Biochemist: What sort of surface does this 73-residue minibinder cover on its target, an ATP-dependent zinc protease from Algiphilus?

The target sequence, possibly a single domain, is: MLCLRRPGGRNRMDQDFKAPVAPVDSILRVGWREWARLPDILHKPVRAKMDTGARTSALAATHIRLRDDQVYFRAVGQGHESHAPLHDERWVTDAGGHRELRPVILTTLEVGGYRAAVEVSLTGRRGLRYRLLVGRSSMAGHFCVDPQASYLLSDS

The binder starts as: PGELDVDEMTPEQRERLKEIVAGFMRAKREGNEGEMARYRAQYLELMGIDPSSYTPEEIDELMEFYYDDYFEQ

Predicted complex (target, then binder):
Amino acid sequence: MLCLRRPGGRNRMDQDFKAPVAPVDSILRVGWREWARLPDILHKPVRAKMDTGARTSALAATHIRLRDDQVYFRAVGQGHESHAPLHDERWVTDAGGHRELRPVILTTLEVGGYRAAVEVSLTGRRGLRYRLLVGRSSMAGHFCVDPQASYLLSDS
Amino acid sequence: PGELDVDEMTPEQRERLKEIVAGFMRAKREGNEGEMARYRAQYLELMGIDPSSYTPEEIDELMEFYYDDYFEQ
């Protein structure tokens, strides 16, 4: 949903969370793309599309395997394998109309000053322009997306 | 950071990226490590990436991702 309200000044209370519900006045305005971090998976920032058209966030990965309730994968550009507990499996329909059953993990997302554990599906799908798509489940109650802006939270 | 955004590339930069990733994949199929290193360096220069910020394996994965985008669709 398009945000109709600007946050009042700088955020005063977003330093550490146990996943609290953010007050309306602390909703962070983001561009349709931002630099993000996944500190438990990638040691460098990654360009993320802030994708209001997707429910669940998605991370591009290869060699995705399920074994003993763990998901093993290589996030693109990571240079080594990661693993995380399997949180869920979800059917996802991509833009080409293909359905894919994806593993879902919980991992830390950082965008600007916001940090939280979020659901991320893992996909080997080709054709992604961005290695990370941040979906509505990660944004709801915390972000509003400005479709004309890019990299609002990054001071280049 | 300073990495070139694929969606902001000029047509010339896009064509150059296609050439680099295709050349890298050709070198990889041939086992030509010298050519792989050469294409890696060209990728870093095109994208504006500090060479000290990534390992060769990380750069190879990024190039392979873009190759799939341009040639596997």

Structural biologist: It covers an arginine-rich patch of strands and loops, with some hydrophobic side chains and exposed backbone. The binder's N-terminal loop lies against the target's Arg33, Trp35 and Arg47, while its third helix runs along target residues 74 to 79 and 126 to 131. All the structures and binding effects we discuss are computed, not measured.

Biochemist: What does D69S do?

Structural biologist: Asp69, in the binder's third helix, only grazes the target's Gly127. The variant is predicted to bind far more tightly and becomes the parent sequence, the one we build on and compare against. Ser69 hydrogen-bonds to the backbone of target Leu128, and binder Phe65 extends its packing to Arg129 and Tyr130. A small hydroxyl probably fits against this loop better than a carboxylate does.

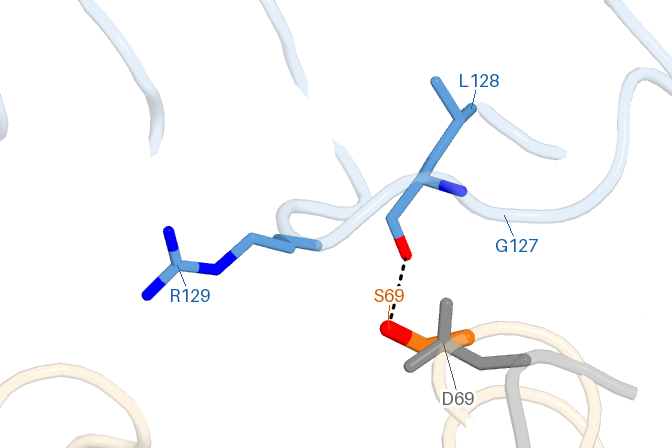
D69S near target Gly127, Leu128 and Arg129, with the old side chain gray, the new one orange and target residues blue. Dashes in these pictures mark polar contacts in a single prediction; the text goes by what most predictions agree on, which may be fewer bonds.

Biochemist: And Y54M, in the loop before that helix?

Structural biologist: Tyr54 rests against the target's Lys44. With methionine the design ranks about the same, so tyrosine stays. Met54 hardly reaches the lysine, which suggests that this packing contributes little.

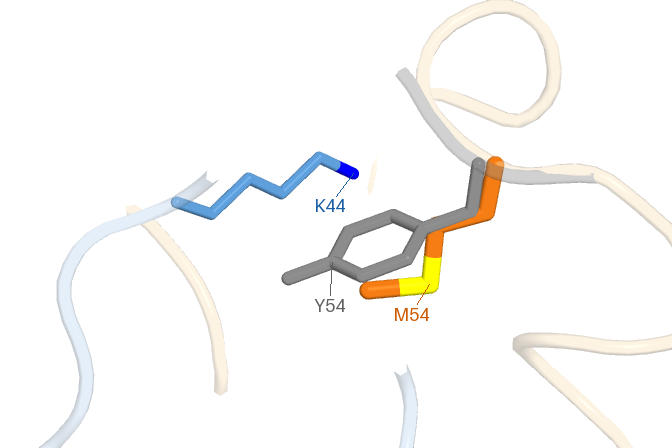
Y54M beside target Lys44.

Biochemist: What about a polar residue there, Y54Q?

Structural biologist: It replaces the same ring on target Lys44, and predicted binding is again essentially unchanged. Gln54 also just brushes the lysine, so the position seems tolerant. The parent sequence keeps Tyr54.

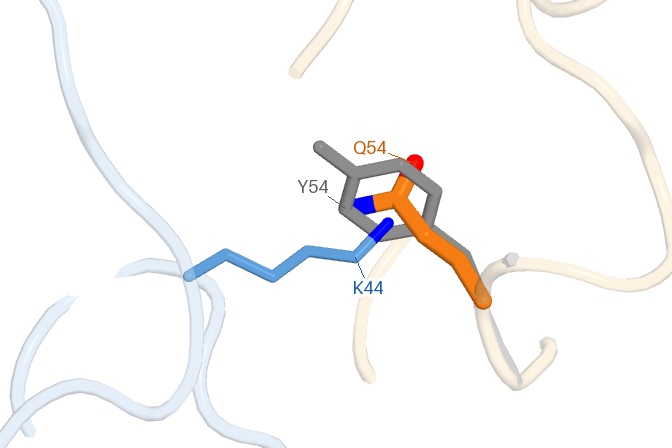
Y54Q beside target Lys44.

Biochemist: How does E3Q fare in the N-terminal loop?

Structural biologist: Glu3 has a backbone hydrogen bond with the target's Arg47. This variant ranks worse and is set aside. Gln3 loses that bond and only skims target Trp35 and Arg47. Glutamine has the same backbone, so the negative charge may be what holds this stretch near the arginine.

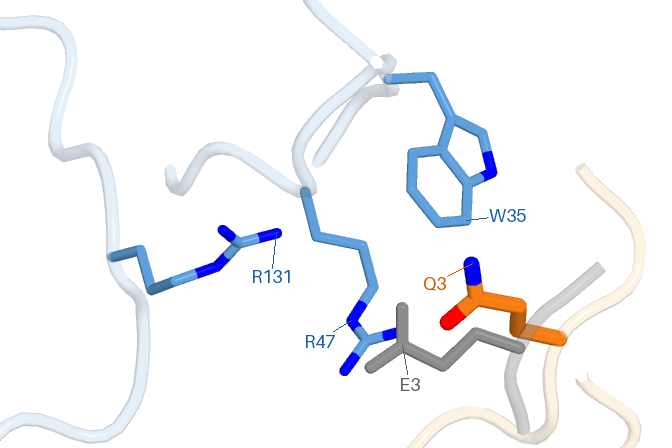
E3Q with target Trp35, Arg47 and Arg131.

Biochemist: What happens with D5W+L62Y?

Structural biologist: In the binder's loop, Asp5 forms salt bridges with target Arg33 and Arg47 and a hydrogen bond with Tyr151. In its third helix, Leu62 lies against target Gly77 and Arg131. The pair ranks far worse and is dropped. The variant cannot be placed reliably on the target, so there are no new contacts to interpret. Lost charge or added bulk could be responsible, and I can't separate the substitutions.

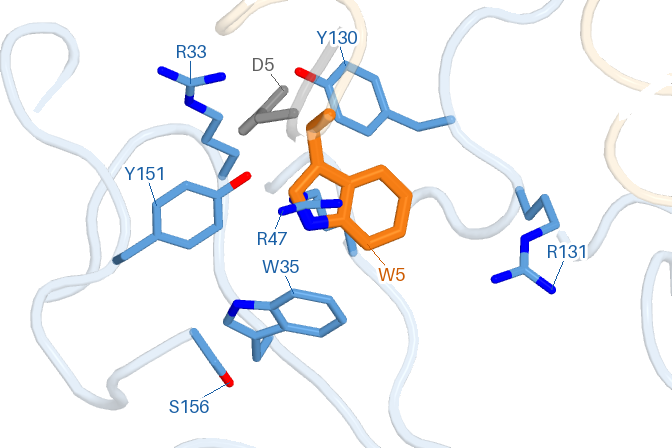
D5W, with the variant laid onto the earlier design's pose, near target Arg33, Trp35, Arg47 and Tyr151.

Biochemist: Does E8D make a difference?

Structural biologist: Glu8, also in the N-terminal loop, leans on the target's Arg33 and forms a salt bridge with it. The variant is predicted to bind more tightly, and Asp8 enters the parent sequence. The salt bridge survives, and binder Asp5 now also contacts target Tyr130. The shorter acid may let the loop settle closer while preserving the charge pair.

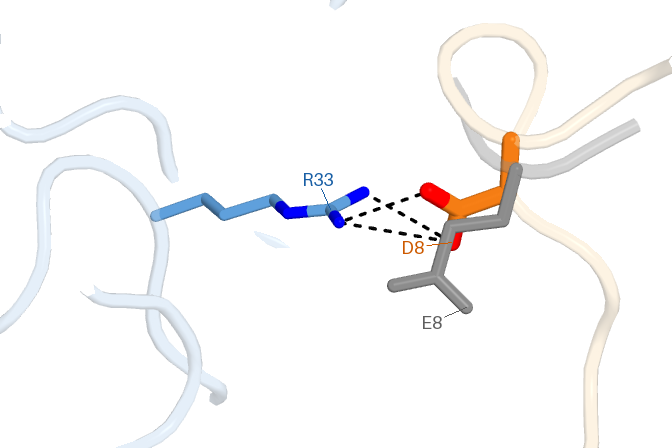
E8D beside target Arg33.

Biochemist: What about E61N in the third helix?

Structural biologist: Glu61 pairs with the target's Arg74 and hydrogen-bonds to the backbone of Gly77, Gln78 and Gly79. Asparagine ranks worse, so glutamate remains. Asn61 touches target Val76 and keeps the bond to Gly77, but loses the salt bridge and the other backbone bonds. Both reach and charge seem to matter here.

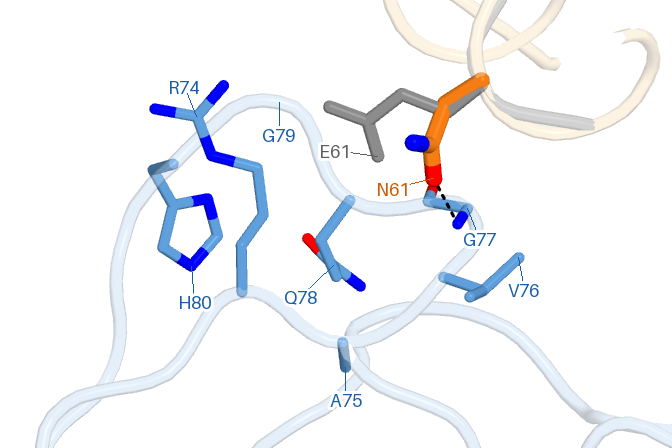
E61N along the target segment from Arg74 to His80.

Biochemist: And L62E+D68Y, both in that helix?

Structural biologist: Leu62 sits against target Gly77 and Arg131, while Asp68 makes a salt bridge with target Arg126. The variant is predicted to bind far more weakly, and neither substitution is kept. Glu62 does form a salt bridge with Arg131, and Tyr68 rests on Arg126. The new charge pair may not repay the cost of putting an acid where leucine packed, though this variant doesn't isolate either change.

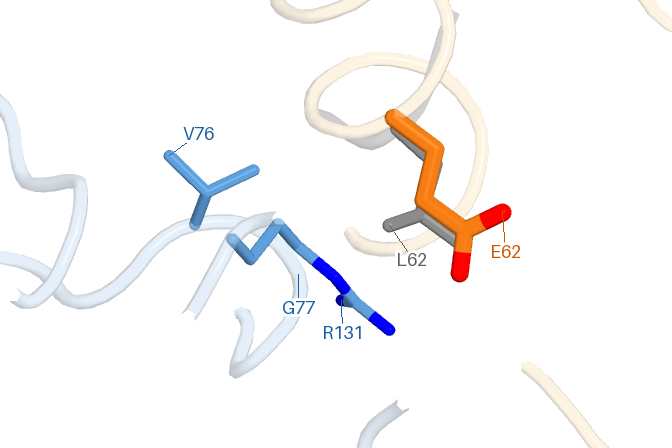
L62E with target Val76, Gly77 and Arg131.

Biochemist: How does D5L+D7E compare?

Structural biologist: Binder Asp5 bridges the target's Arg33 and Arg47. Binder Asp7 pairs with Arg129, hydrogen-bonds to Tyr130 and touches Trp32. Replacing both ranks far worse, so the aspartates stay. Leu5 lies against target Trp35, Arg47 and Tyr151, while Glu7 switches to Arg33 and Arg47, leaving the former partners of Asp7. Apparently one acid can't do the work of both.

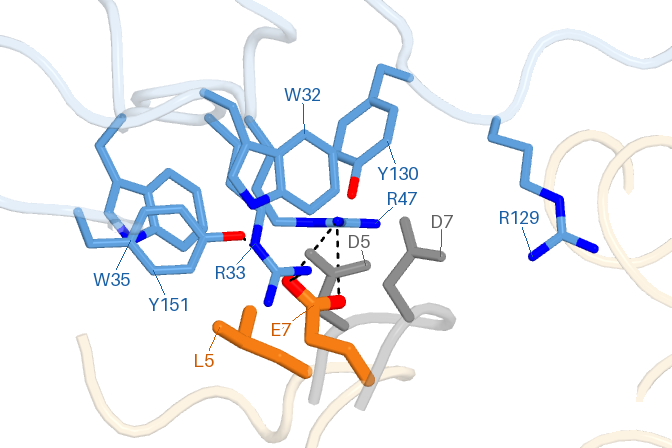
D5L+D7E among target Trp32, Arg33, Trp35, Arg47, Arg129, Tyr130 and Tyr151.

Biochemist: What comes of D7F+E61Y?

Structural biologist: Asp7 holds the target's Arg129 and Tyr130, and Glu61 holds its Arg74 and the nearby backbone. This combination ranks worse and isn't carried forward. The binder adopts a different pose, with Phe7 against target residues including Leu42, Lys44 and Val46, and Tyr61 over at Arg126. The acids may help set the original orientation, although their separate roles are unclear here.

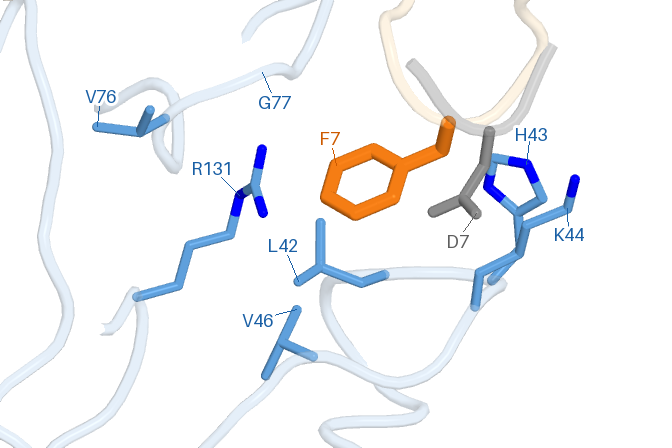
D7F, with the old binder laid onto the new pose, near target Leu42, Lys44, Val46, Gly77 and Arg131.

Biochemist: What about G34E in the second helix?

Structural biologist: Gly34 has no lasting contact with the target. The ranking holds about level, and the parent sequence is unchanged. Glu34 finds no steady partner either, so extra negative charge away from the interface seems to offer little.

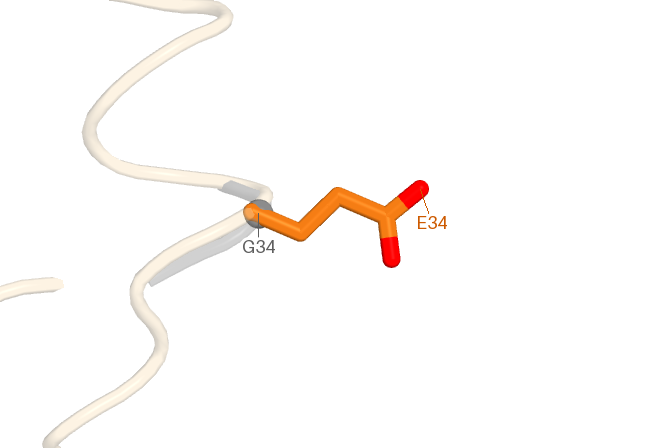
G34E, with no target residue close enough to be drawn.

Biochemist: And F65D, back in the third helix?

Structural biologist: Phe65 nestles among the target's Ala60, Val76 and the stretch from Leu128 to Arg131. With aspartate, the design is predicted to bind far more weakly, so phenylalanine is retained. Asp65 gains a salt bridge to Arg131 and still touches Val76, but the rest of the ring's packing disappears. This spot probably needs a large nonpolar group despite the surrounding arginines.

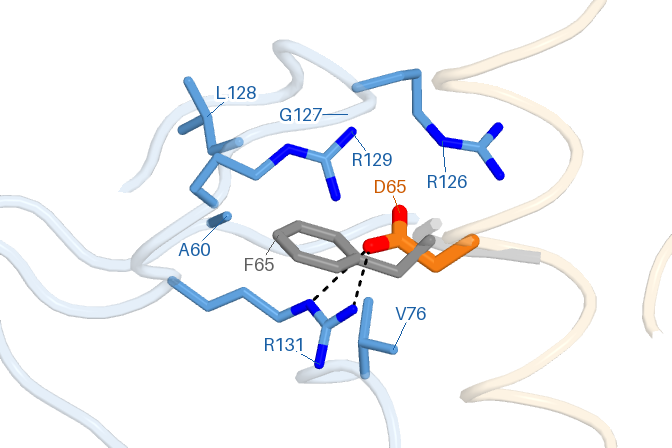
F65D with target Ala60, Val76, Leu128, Arg129 and Arg131.

Biochemist: What does D68P do?

Structural biologist: It removes the acid that pairs with target Arg126. The variant ranks much like the parent sequence and isn't adopted. Pro68 lies against Arg126 and Gly127. Elsewhere, binder Glu58 gains a salt bridge to target Lys44, while binder Asp5 loses its hydrogen bond to Tyr151. Such shifts may cancel, or the Asp68 salt bridge may simply matter little.

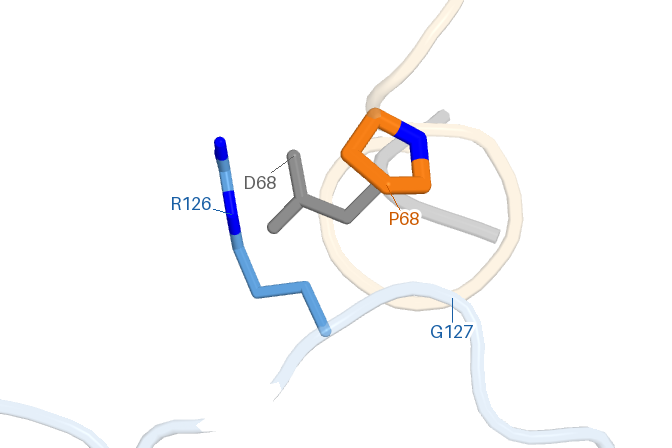
D68P beside target Arg126 and Gly127.

Biochemist: How about Y70F?

Structural biologist: Tyr70 is in the third helix but doesn't consistently touch the target. Phenylalanine ranks better and joins the parent sequence. Phe70 makes no steady contact either, and the one new approach, binder Arg14 near target Arg129, brings like charges together. The contacts therefore don't explain the gain, which might arise within the binder's own fold.

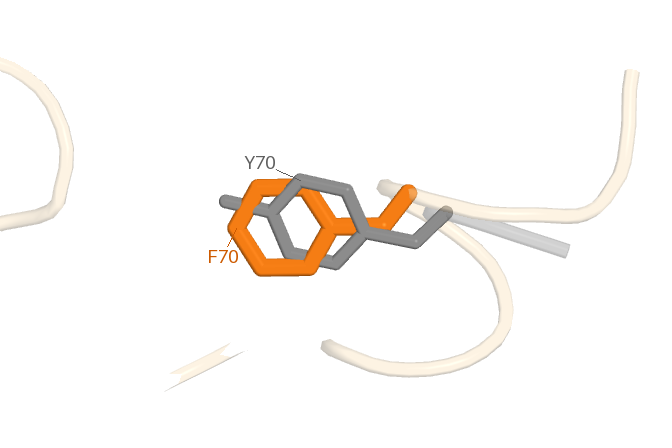
Y70F, with no target residue near enough to be drawn.

Biochemist: What is the effect of D5F?

Structural biologist: Asp5 has its salt bridges to target Arg33 and Arg47, plus hydrogen bonds to Tyr130 and Tyr151. The variant is predicted to bind more weakly and is left behind. Phe5 rests on Arg47 and Tyr130 without any of those polar interactions. This isolates position 5, and a need for the carboxylate would also fit the variants containing Trp5 or Leu5.

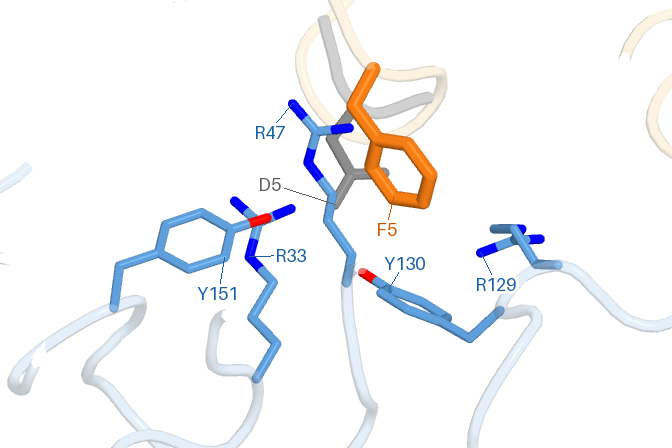
D5F among target Arg33, Arg47, Arg129, Tyr130 and Tyr151.

Biochemist: And D68A?

Structural biologist: Asp68 still lies against target Arg126 in a salt bridge. Alanine leaves the ranking about where it is, so the parent sequence stands. Ala68 has no persistent target contact. Together with the proline result, that suggests the acid is dispensable.

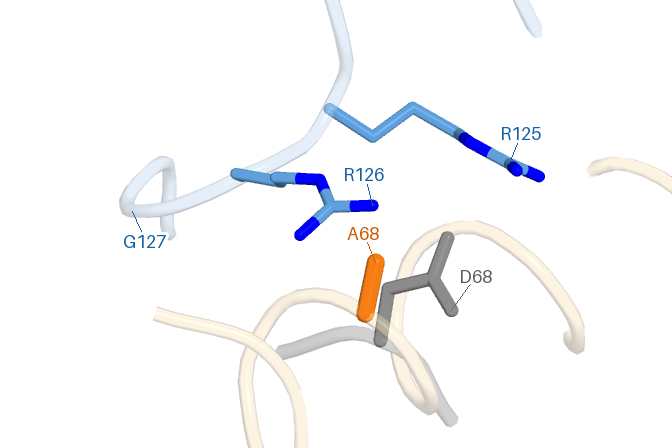
D68A near target Arg125, Arg126 and Gly127.

Biochemist: What about V21L+D68A?

Structural biologist: Val21, in the first helix, has no steady target partner, and Asp68 pairs with target Arg126. This variant is predicted to bind more tightly, and both substitutions are kept. Leu21 also lacks a steady target contact, while Ala68 touches Arg126. Nearby, binder Ser69 hydrogen-bonds to target Arg129, binder Glu72 pairs with Arg126, and binder Gln73 meets Gly127. Since D68A alone is neutral, V21L appears to make the difference, by itself or together with alanine, perhaps by adjusting how the helices pack.

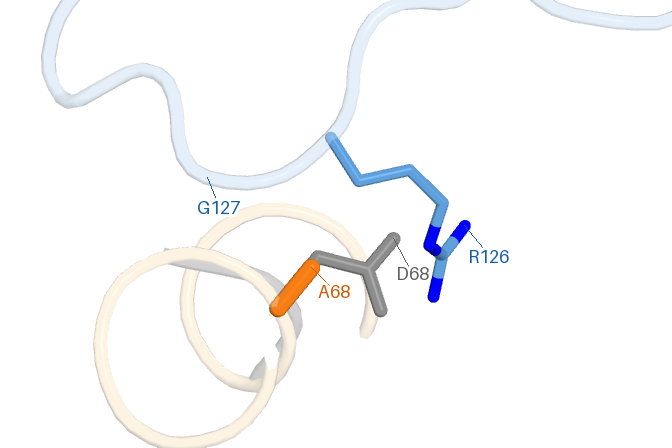
D68A in the V21L+D68A variant, beside target Arg126 and Gly127.

Biochemist: Which design ranks highest overall?

Structural biologist: That one, which carries E8D+V21L+D68A+D69S+Y70F. It ranks far better than the start, and its interface is predicted with confidence.

Its sequence is: PGELDVDDMTPEQRERLKEILAGFMRAKREGNEGEMARYRAQYLELMGIDPSSYTPEEIDELMEFYYASFFEQ

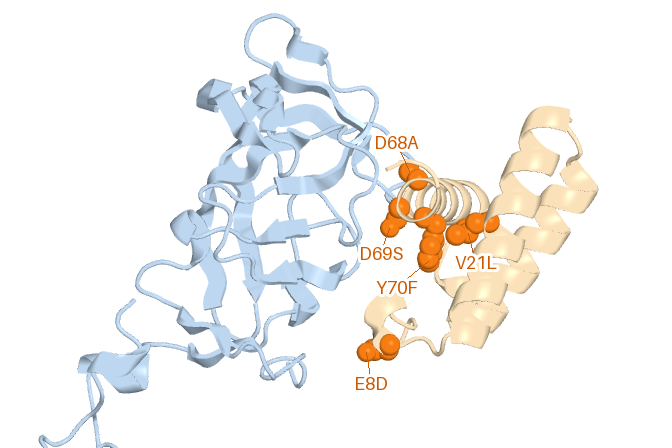
The whole final complex, with the target pale blue, the binder pale orange and the side chains that differ from the start as orange spheres.

Biochemist: So what does this target want from a binder?

Structural biologist: The predictions favor well-placed acids around a hydrophobic anchor. In the binder's N-terminal loop, that means Glu3, Asp5 and the short Asp8 facing target Arg33 and Arg47. In the third helix, they favor a large nonpolar Phe65, a long acidic Glu61 reaching target Arg74 and the adjoining backbone, and a small Ser69 bonding to the backbone of target Leu128. Binder Asp7 and Leu62 look worth keeping, though each is changed only alongside another substitution.

Binder positions 34, 54 and 68 tolerate the single substitutions tried, while Leu21 and Phe70 seem to help indirectly. The predictions argue against neutralizing the acids at 3, 5 and 61, or trading the helix's hydrophobic packing for a carboxylate, even when a target arginine is there to pair with it.